Q: The target is a TIGR01244 family phosphatase from Aurantiacibacter, and the binder is a 66-residue helical miniprotein.

Target sequence: MEPTKLSETLSVAGQVTAEEVEQLAEAGFKSIICNRPDDEEPGQPDFADIAAAAQAQGMEVRHIPVDAMHPVEMQKDEFARALAEMPAPVLAYCRTGNRCTMLHHAVSG

Starting binder: QTLEEEFEREMREARSVREFYLAFKRLTQKFGDRDRVRDLMIDYFERNRERFPEAYRNFMEVLAGD

Here is the predicted structure of the unmutated complex.
Amino acid sequence: MEPTKLSETLSVAGQVTAEEVEQLAEAGFKSIICNRPDDEEPGQPDFADIAAAAQAQGMEVRHIPVDAMHPVEMQKDEFARALAEMPAPVLAYCRTGNRCTMLHHAVSG
Amino acid sequence: QTLEEEFEREMREARSVREFYLAFKRLTQKFGDRDRVRDLMIDYFERNRERFPEAYRNFMEVLAGD
Repeated sequence: MEPTKLSETLSVAGQVTAEEVEQLAEAGFKSIICNRPDDEEPGQPDFADIAAAAQAQGMEVRHIPVDAMHPVEMQKDEFARALAEMPAPVLAYCRTGNRCTMLHHAVSG
Repeated sequence: QTLEEEFEREMREARSVREFYLAFKRLTQKFGDRDRVRDLMIDYFERNRERFPEAYRNFMEVLAGD
């Protein structure tokens, strides 16, 4: 996966694998936010497995899923709090990065 | 049944955001083709936006660009 930098502290990406978490740590990321609900499609890594990989690297990790039942407007305040509290730089991911980008725009204006 | 046939059956029965959400999950898990289910859902909600304005809004937000 290849992160797209949206700000000094936030980059976004599509789905991350447990193996790629190690690469993110090596690249200097300190935190991961998952904006993807579990079980969106077959073969999707579970958030729990990504979280375990992140924690093994000493990274902070949060799950703030966005879907039709939990749209951007509902989730944006929690996302903003996470960005304010978690050590930077932060990598947020979903299926393609688009939901993460929409959350970023919602909290940045 | 094909994905398209099951999609049509699911859409005939679904009425709430939750029902559409669960239908989307069932179809994606059963057929494994999220891109195709997404495209069918986008087309459906574009044709039915006046019937389901909340579902239209919520689904198009997630699915456009996904």

Where is the site?

A: Mostly on target loops: an acidic stretch from Pro37 to Pro42, a more hydrophobic one from Val66 to Val72, and a basic patch around Arg95 and Arg99. All structures and binding changes here are computed, not measured.

Q: The starting binder is the first baseline. Its Lys25 grazes target Asp38 and Asp39, Arg34 forms a salt bridge with target Glu40, and Glu61 hydrogen-bonds to the target's Val72 backbone. Is K25I/R34Q/E61A likely to strengthen binding?

A: No, it probably weakens it greatly. No reliable pose emerges. Losing polar contacts at separate places may be responsible, but no single change can be blamed.

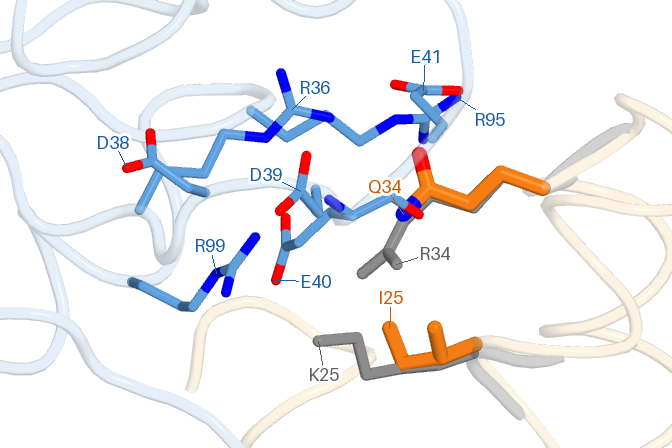
R34Q and K25I laid onto the baseline pose near target Asp38, Asp39, Glu40 and Arg95, with old side chains gray, new ones orange and target residues blue. In every panel, a dashed line is a polar contact in that particular model; only those that persist from model to model count as bonds in the text.

Q: Binder Arg18 rests on target Met69, Gln29 hydrogen-bonds to the target's Asp39 backbone, and Asp35 pairs with target Arg95. Is it correct that R18A/Q29E/D35E outperforms the baseline?

A: Incorrect; it is predicted to underperform badly, and its placement is uncertain. Plausibly, alanine covers less of Met69 and the acidic loop repels Glu29.

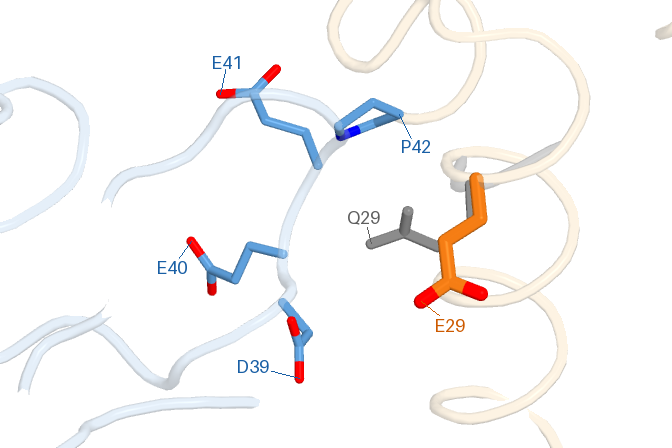
Q29E laid onto the baseline pose beside target Asp39, Glu40, Glu41 and Pro42.

Q: Binder Gly32, in a loop, just brushes target Pro42. Does R18K/G32Q, which also alters the contact with Met69, leave affinity intact?

A: No, predicted affinity drops sharply. Lys18 still meets Met69 and Gln32 lies against Pro42, so the contacts don't explain it. The loop may need glycine's flexibility.

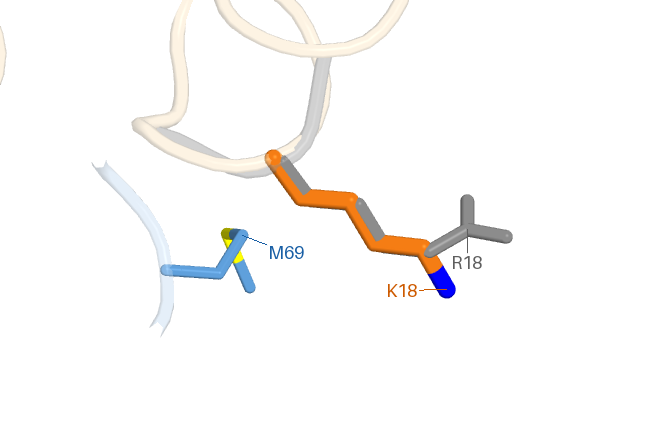
R18K beside target Met69.

Q: Binder Thr28 touches target Glu41, Val62 touches target Asp67 and Arg99, and Arg34 pairs with Glu40 amid target arginines. Is T28V/R34E/V62F likely to strengthen binding?

A: No, it probably weakens it greatly. Val28 keeps its contact. Glu34 pairs with target Arg36 and Arg95 but faces Glu40 and Glu41, apparently trading one repulsion for another. Phe62 additionally reaches target Glu40 and Ala68, and may be too bulky.

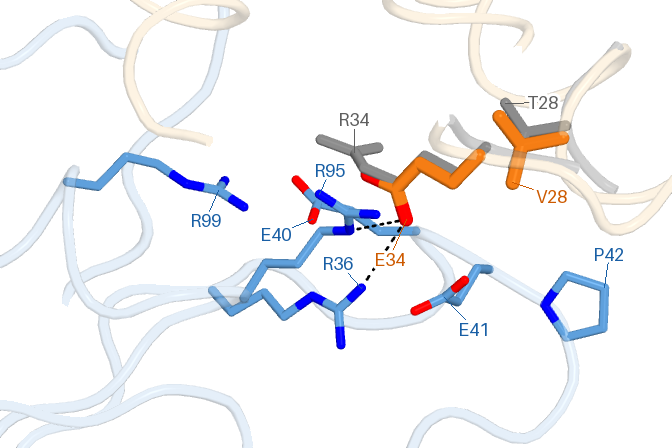
R34E and T28V among target Arg36, Glu40, Glu41 and Arg95.

Q: On helix 4, binder Glu61 contacts target Val72 and Met102, while Leu63 has no lasting partner. Is it correct that E61Q/L63Y outperforms the baseline?

A: Correct; it is predicted to bind better and becomes the baseline. Gln61 keeps those contacts and adds a hydrogen bond to target Glu73, which an amide should suit better than an acid. Tyr63 reaches target Asp67 and Ala68, hydrogen-bonding to the Ala68 backbone. Either change could account for the gain, which comes despite binder Asp66 losing its salt bridge to Arg95.

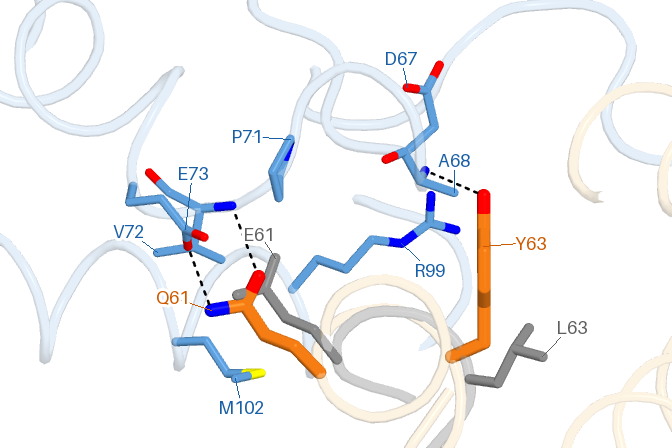
E61Q and L63Y near target Asp67, Ala68, Val72, Glu73 and Met102.

Q: Binder Tyr21 hydrogen-bonds to target Asp67 and lies on Ala68 and Met69. Arg18 also meets Met69, and Arg34 now holds Glu40 by both side chain and backbone. Does R18I/Y21F/R34Q leave affinity intact?

A: No, predicted affinity falls steeply, with no dependable pose. Phenylalanine lacks the hydroxyl and glutamine cannot form the salt bridge, but their effects can't be separated from isoleucine's.

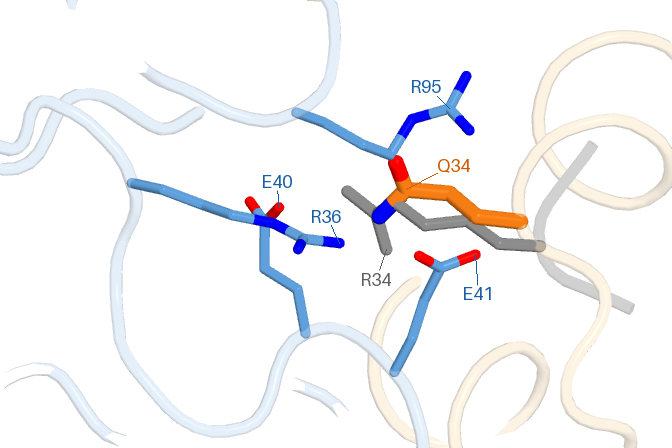
R34Q near target Arg36, Glu40, Glu41 and Arg95.

Q: Is R18K/Y21F, at those same contacts with target Met69 and Asp67, likely to strengthen binding?

A: No, it is probably neutral, and the baseline stays. Lys18 retains Met69, and Phe21 covers Asp67, Ala68 and Met69 without the hydrogen bond. The ring seems to matter more than the hydroxyl. Tolerance of lysine also casts suspicion on G32Q in the earlier pair, though that baseline differed.

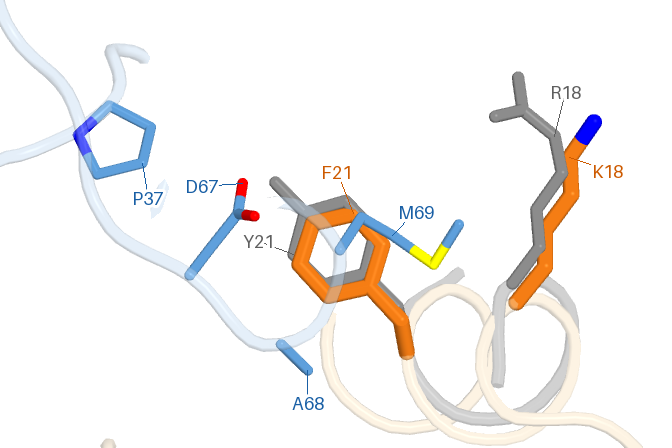
Y21F and R18K beside target Asp67, Ala68 and Met69.

Q: Binder Val17 sits on target Ala68 and Met69, Thr28 on Glu41, and Arg34 against Glu40, Glu41 and Arg95. Is it correct that V17A/T28S/R34L outperforms the baseline?

A: Incorrect; it is predicted to do far worse. Ala17 and Ser28 only skim the target, and Leu34 keeps those neighbors but bonds with none. Binder Gln61 also loses its hydrogen bond to Val72. Smaller side chains probably loosen the fit.

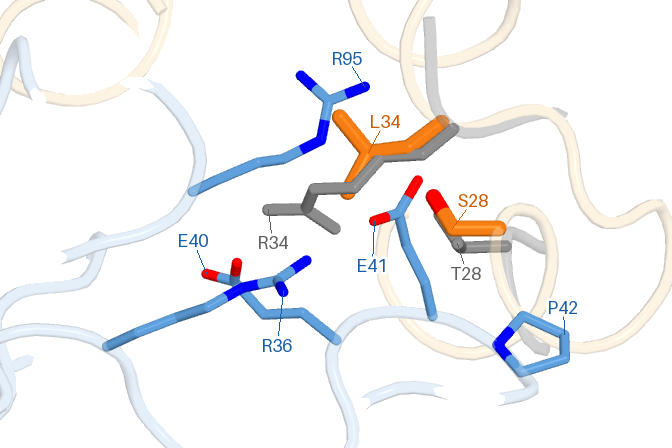
R34L and T28S near target Glu40, Glu41, Pro42 and Arg95.

Q: Binder Arg57 makes no regular contact, while Asn58 hydrogen-bonds to the target's Ala68 backbone and touches Pro71. Does R57E/N58F leave affinity intact?

A: No, predicted affinity drops heavily, and no convincing pose is found. Phenylalanine cannot replace the amide's hydrogen bond, and Glu57 may be repelled by target Glu73.

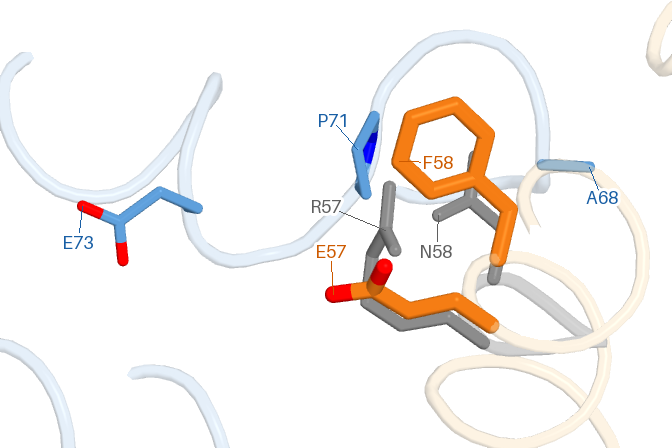
N58F and R57E near target Ala68, Pro71 and Glu73.

Q: Binder Val17 and Arg18 both contact target Met69, while Ala55 has no steady partner. Is V17I/R18E/A55D likely to strengthen binding?

A: No, it probably weakens it greatly. Ile17 keeps only target Ala68, Glu18 still touches Met69, and Asp55 finds no partner. Added negative charge may suit this partly acidic surface poorly, though the contacts don't establish that.

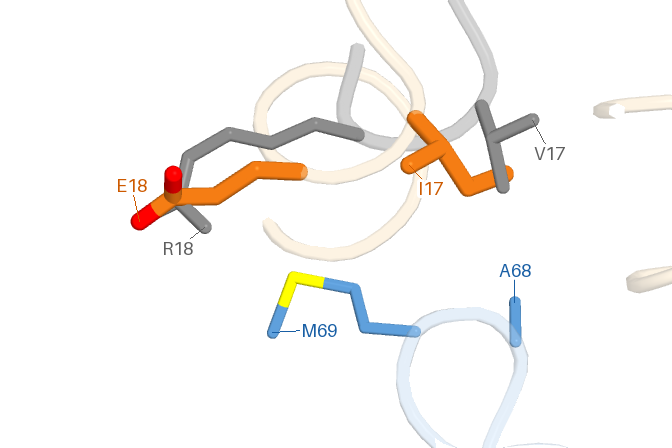
V17I and R18E beside target Ala68 and Met69.

Q: Is it correct that R18Y/T28E/R57N outperforms the baseline, where binder Arg18 meets target Met69, Thr28 meets target Glu41, and Arg57 is unengaged?

A: Incorrect; its predicted binding is much weaker. Tyr18 stays on Met69, but binder Val17 loses that residue and Tyr21 loses Asp67. Glu28 leaves Glu41, perhaps through repulsion, and Asn57 only grazes target Glu73.

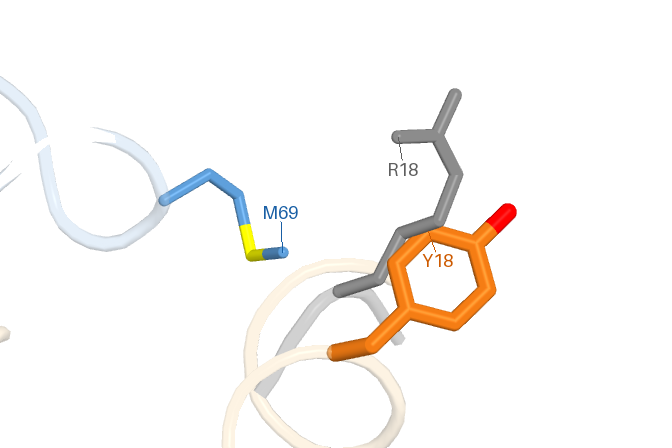
R18Y beside target Met69.

Q: Binder Gln29 and Asn58 hydrogen-bond to the target backbone at Asp39 and Ala68, respectively. Does Q29Y/N58M leave affinity intact?

A: No, predicted affinity drops sharply. Tyr29 spreads over target Asp39, Glu41 and Pro42, and Met58 keeps only Pro71. Both hydrogen bonds vanish, as does the one from binder Gln61 to Val72. Extra bulk seems a poor substitute for amides that grip exposed backbone.

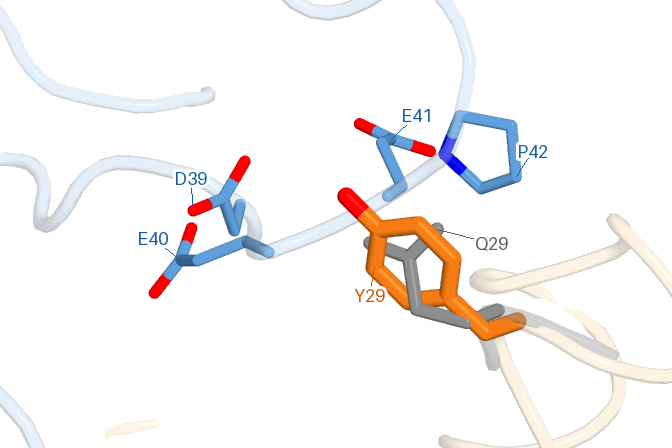
Q29Y near target Asp39, Glu40, Glu41 and Pro42.

Q: Binder Lys25 hardly reaches target Asp38 and Asp39, Arg34 pairs with Glu40 beside target arginines, and Phe45 has no stable contact. Is K25R/R34Y/F45L likely to strengthen binding?

A: Yes, likely, and it becomes the baseline. Arg25 hydrogen-bonds to the backbone of both aspartates. Tyr34 lies against target Glu40, Glu41 and Arg95 and hydrogen-bonds to Arg99, while Leu45 stays out of contact. A large, uncharged polar ring may fill this mixed-charge patch without repulsion, where glutamine and leucine are smaller. The individual contributions remain unknown.

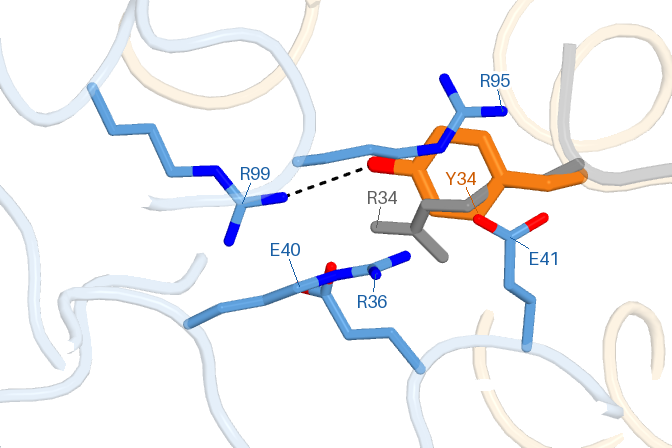
R34Y among target Arg36, Glu40, Glu41, Arg95 and Arg99.

Q: Binder Ile42, Tyr56 and Met60 make no sustained target contact. Is it correct that I42L/Y56H/M60F outperforms the baseline?

A: Incorrect; predicted performance is on par, so the baseline stays. The replacements don't engage the target either, which probably explains it.

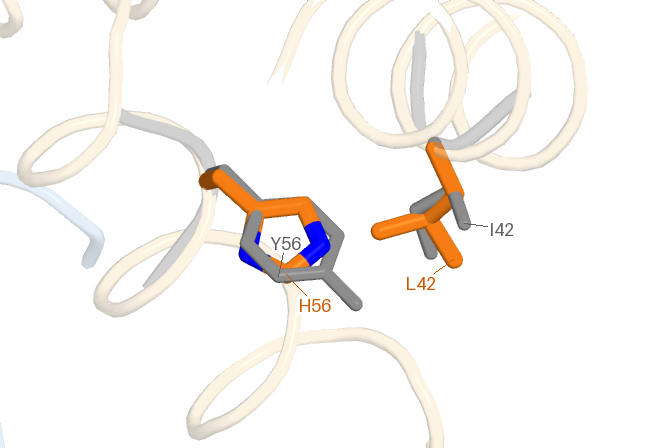
I42L and Y56H, with no target residue near enough to draw.

Q: Binder Thr28 rests on target Glu41, and Lys30 has no partner. Does T28V/K30R leave affinity intact?

A: Yes, predicted affinity is about the same, and the baseline stands. Val28 keeps Glu41 and Arg30 makes no contact. Valine matches threonine's branched shape, which seems to be what counts. That points to R34E or V62F in the earlier mutant containing T28V, albeit on another baseline.

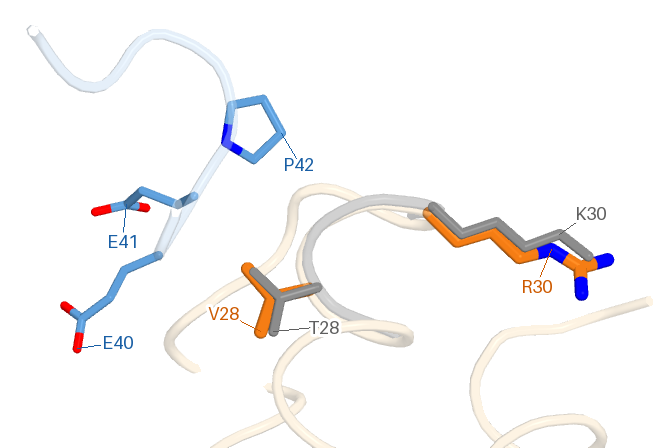
T28V and K30R near target Glu40, Glu41 and Pro42.

Q: Binder Glu6 makes no steady contact, and Gly65 skims target Thr96 and Asn98. Is E6A/G65N likely to strengthen binding?

A: No, it is probably neutral. Ala6 stays unengaged, and Asn65 is as marginal as the glycine.

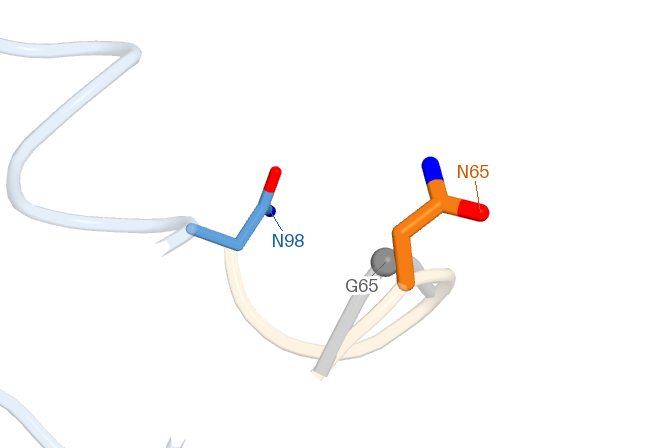
G65N near target Asn98.

Q: Which design is best overall?

A: The one carrying K25R/R34Y/F45L/E61Q/L63Y. It is predicted to bind far better than the start, with a confidently modelled interface.

Its sequence: QTLEEEFEREMREARSVREFYLAFRRLTQKFGDYDRVRDLMIDYLERNRERFPEAYRNFMQVYAGD

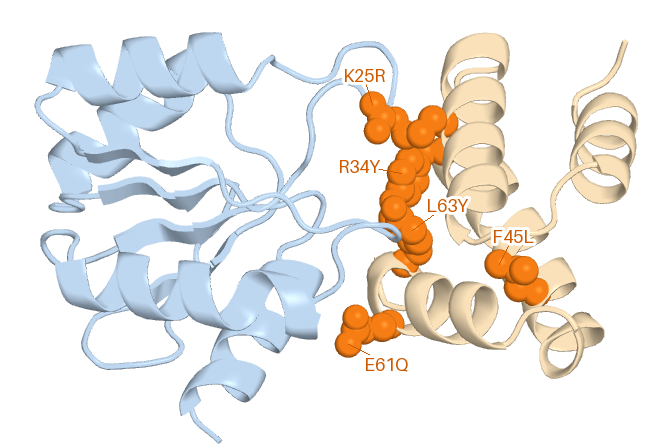
The final complex, with the target pale blue, the binder pale orange and side chains differing from the start as orange spheres.

Q: What does this target want from a binder?

A: Around target Asp67 to Met69, the predictions favor a snug cover: binder Val17, arginine or lysine at 18, an aromatic ring at 21, and Tyr63. They also favor hydrogen bonds to exposed target backbone, from binder Arg25 and Gln29 on the acidic loop, Asn58 and Tyr63 at Ala68, and Gln61 at Val72.

Between the target's acidic and basic patches, the favored binder has Tyr34, with threonine or valine at 28 against Glu41. Its Asp35 and Asp66 pair with target Arg95 and Arg99, respectively.

The predictions argue against acids facing the acidic loop, smaller side chains at binder positions 17 and 28, bulky replacements for Gln29, Asn58 or Val62, and glutamine in place of Gly32. These preferences are inferred, since every mutant combines several changes.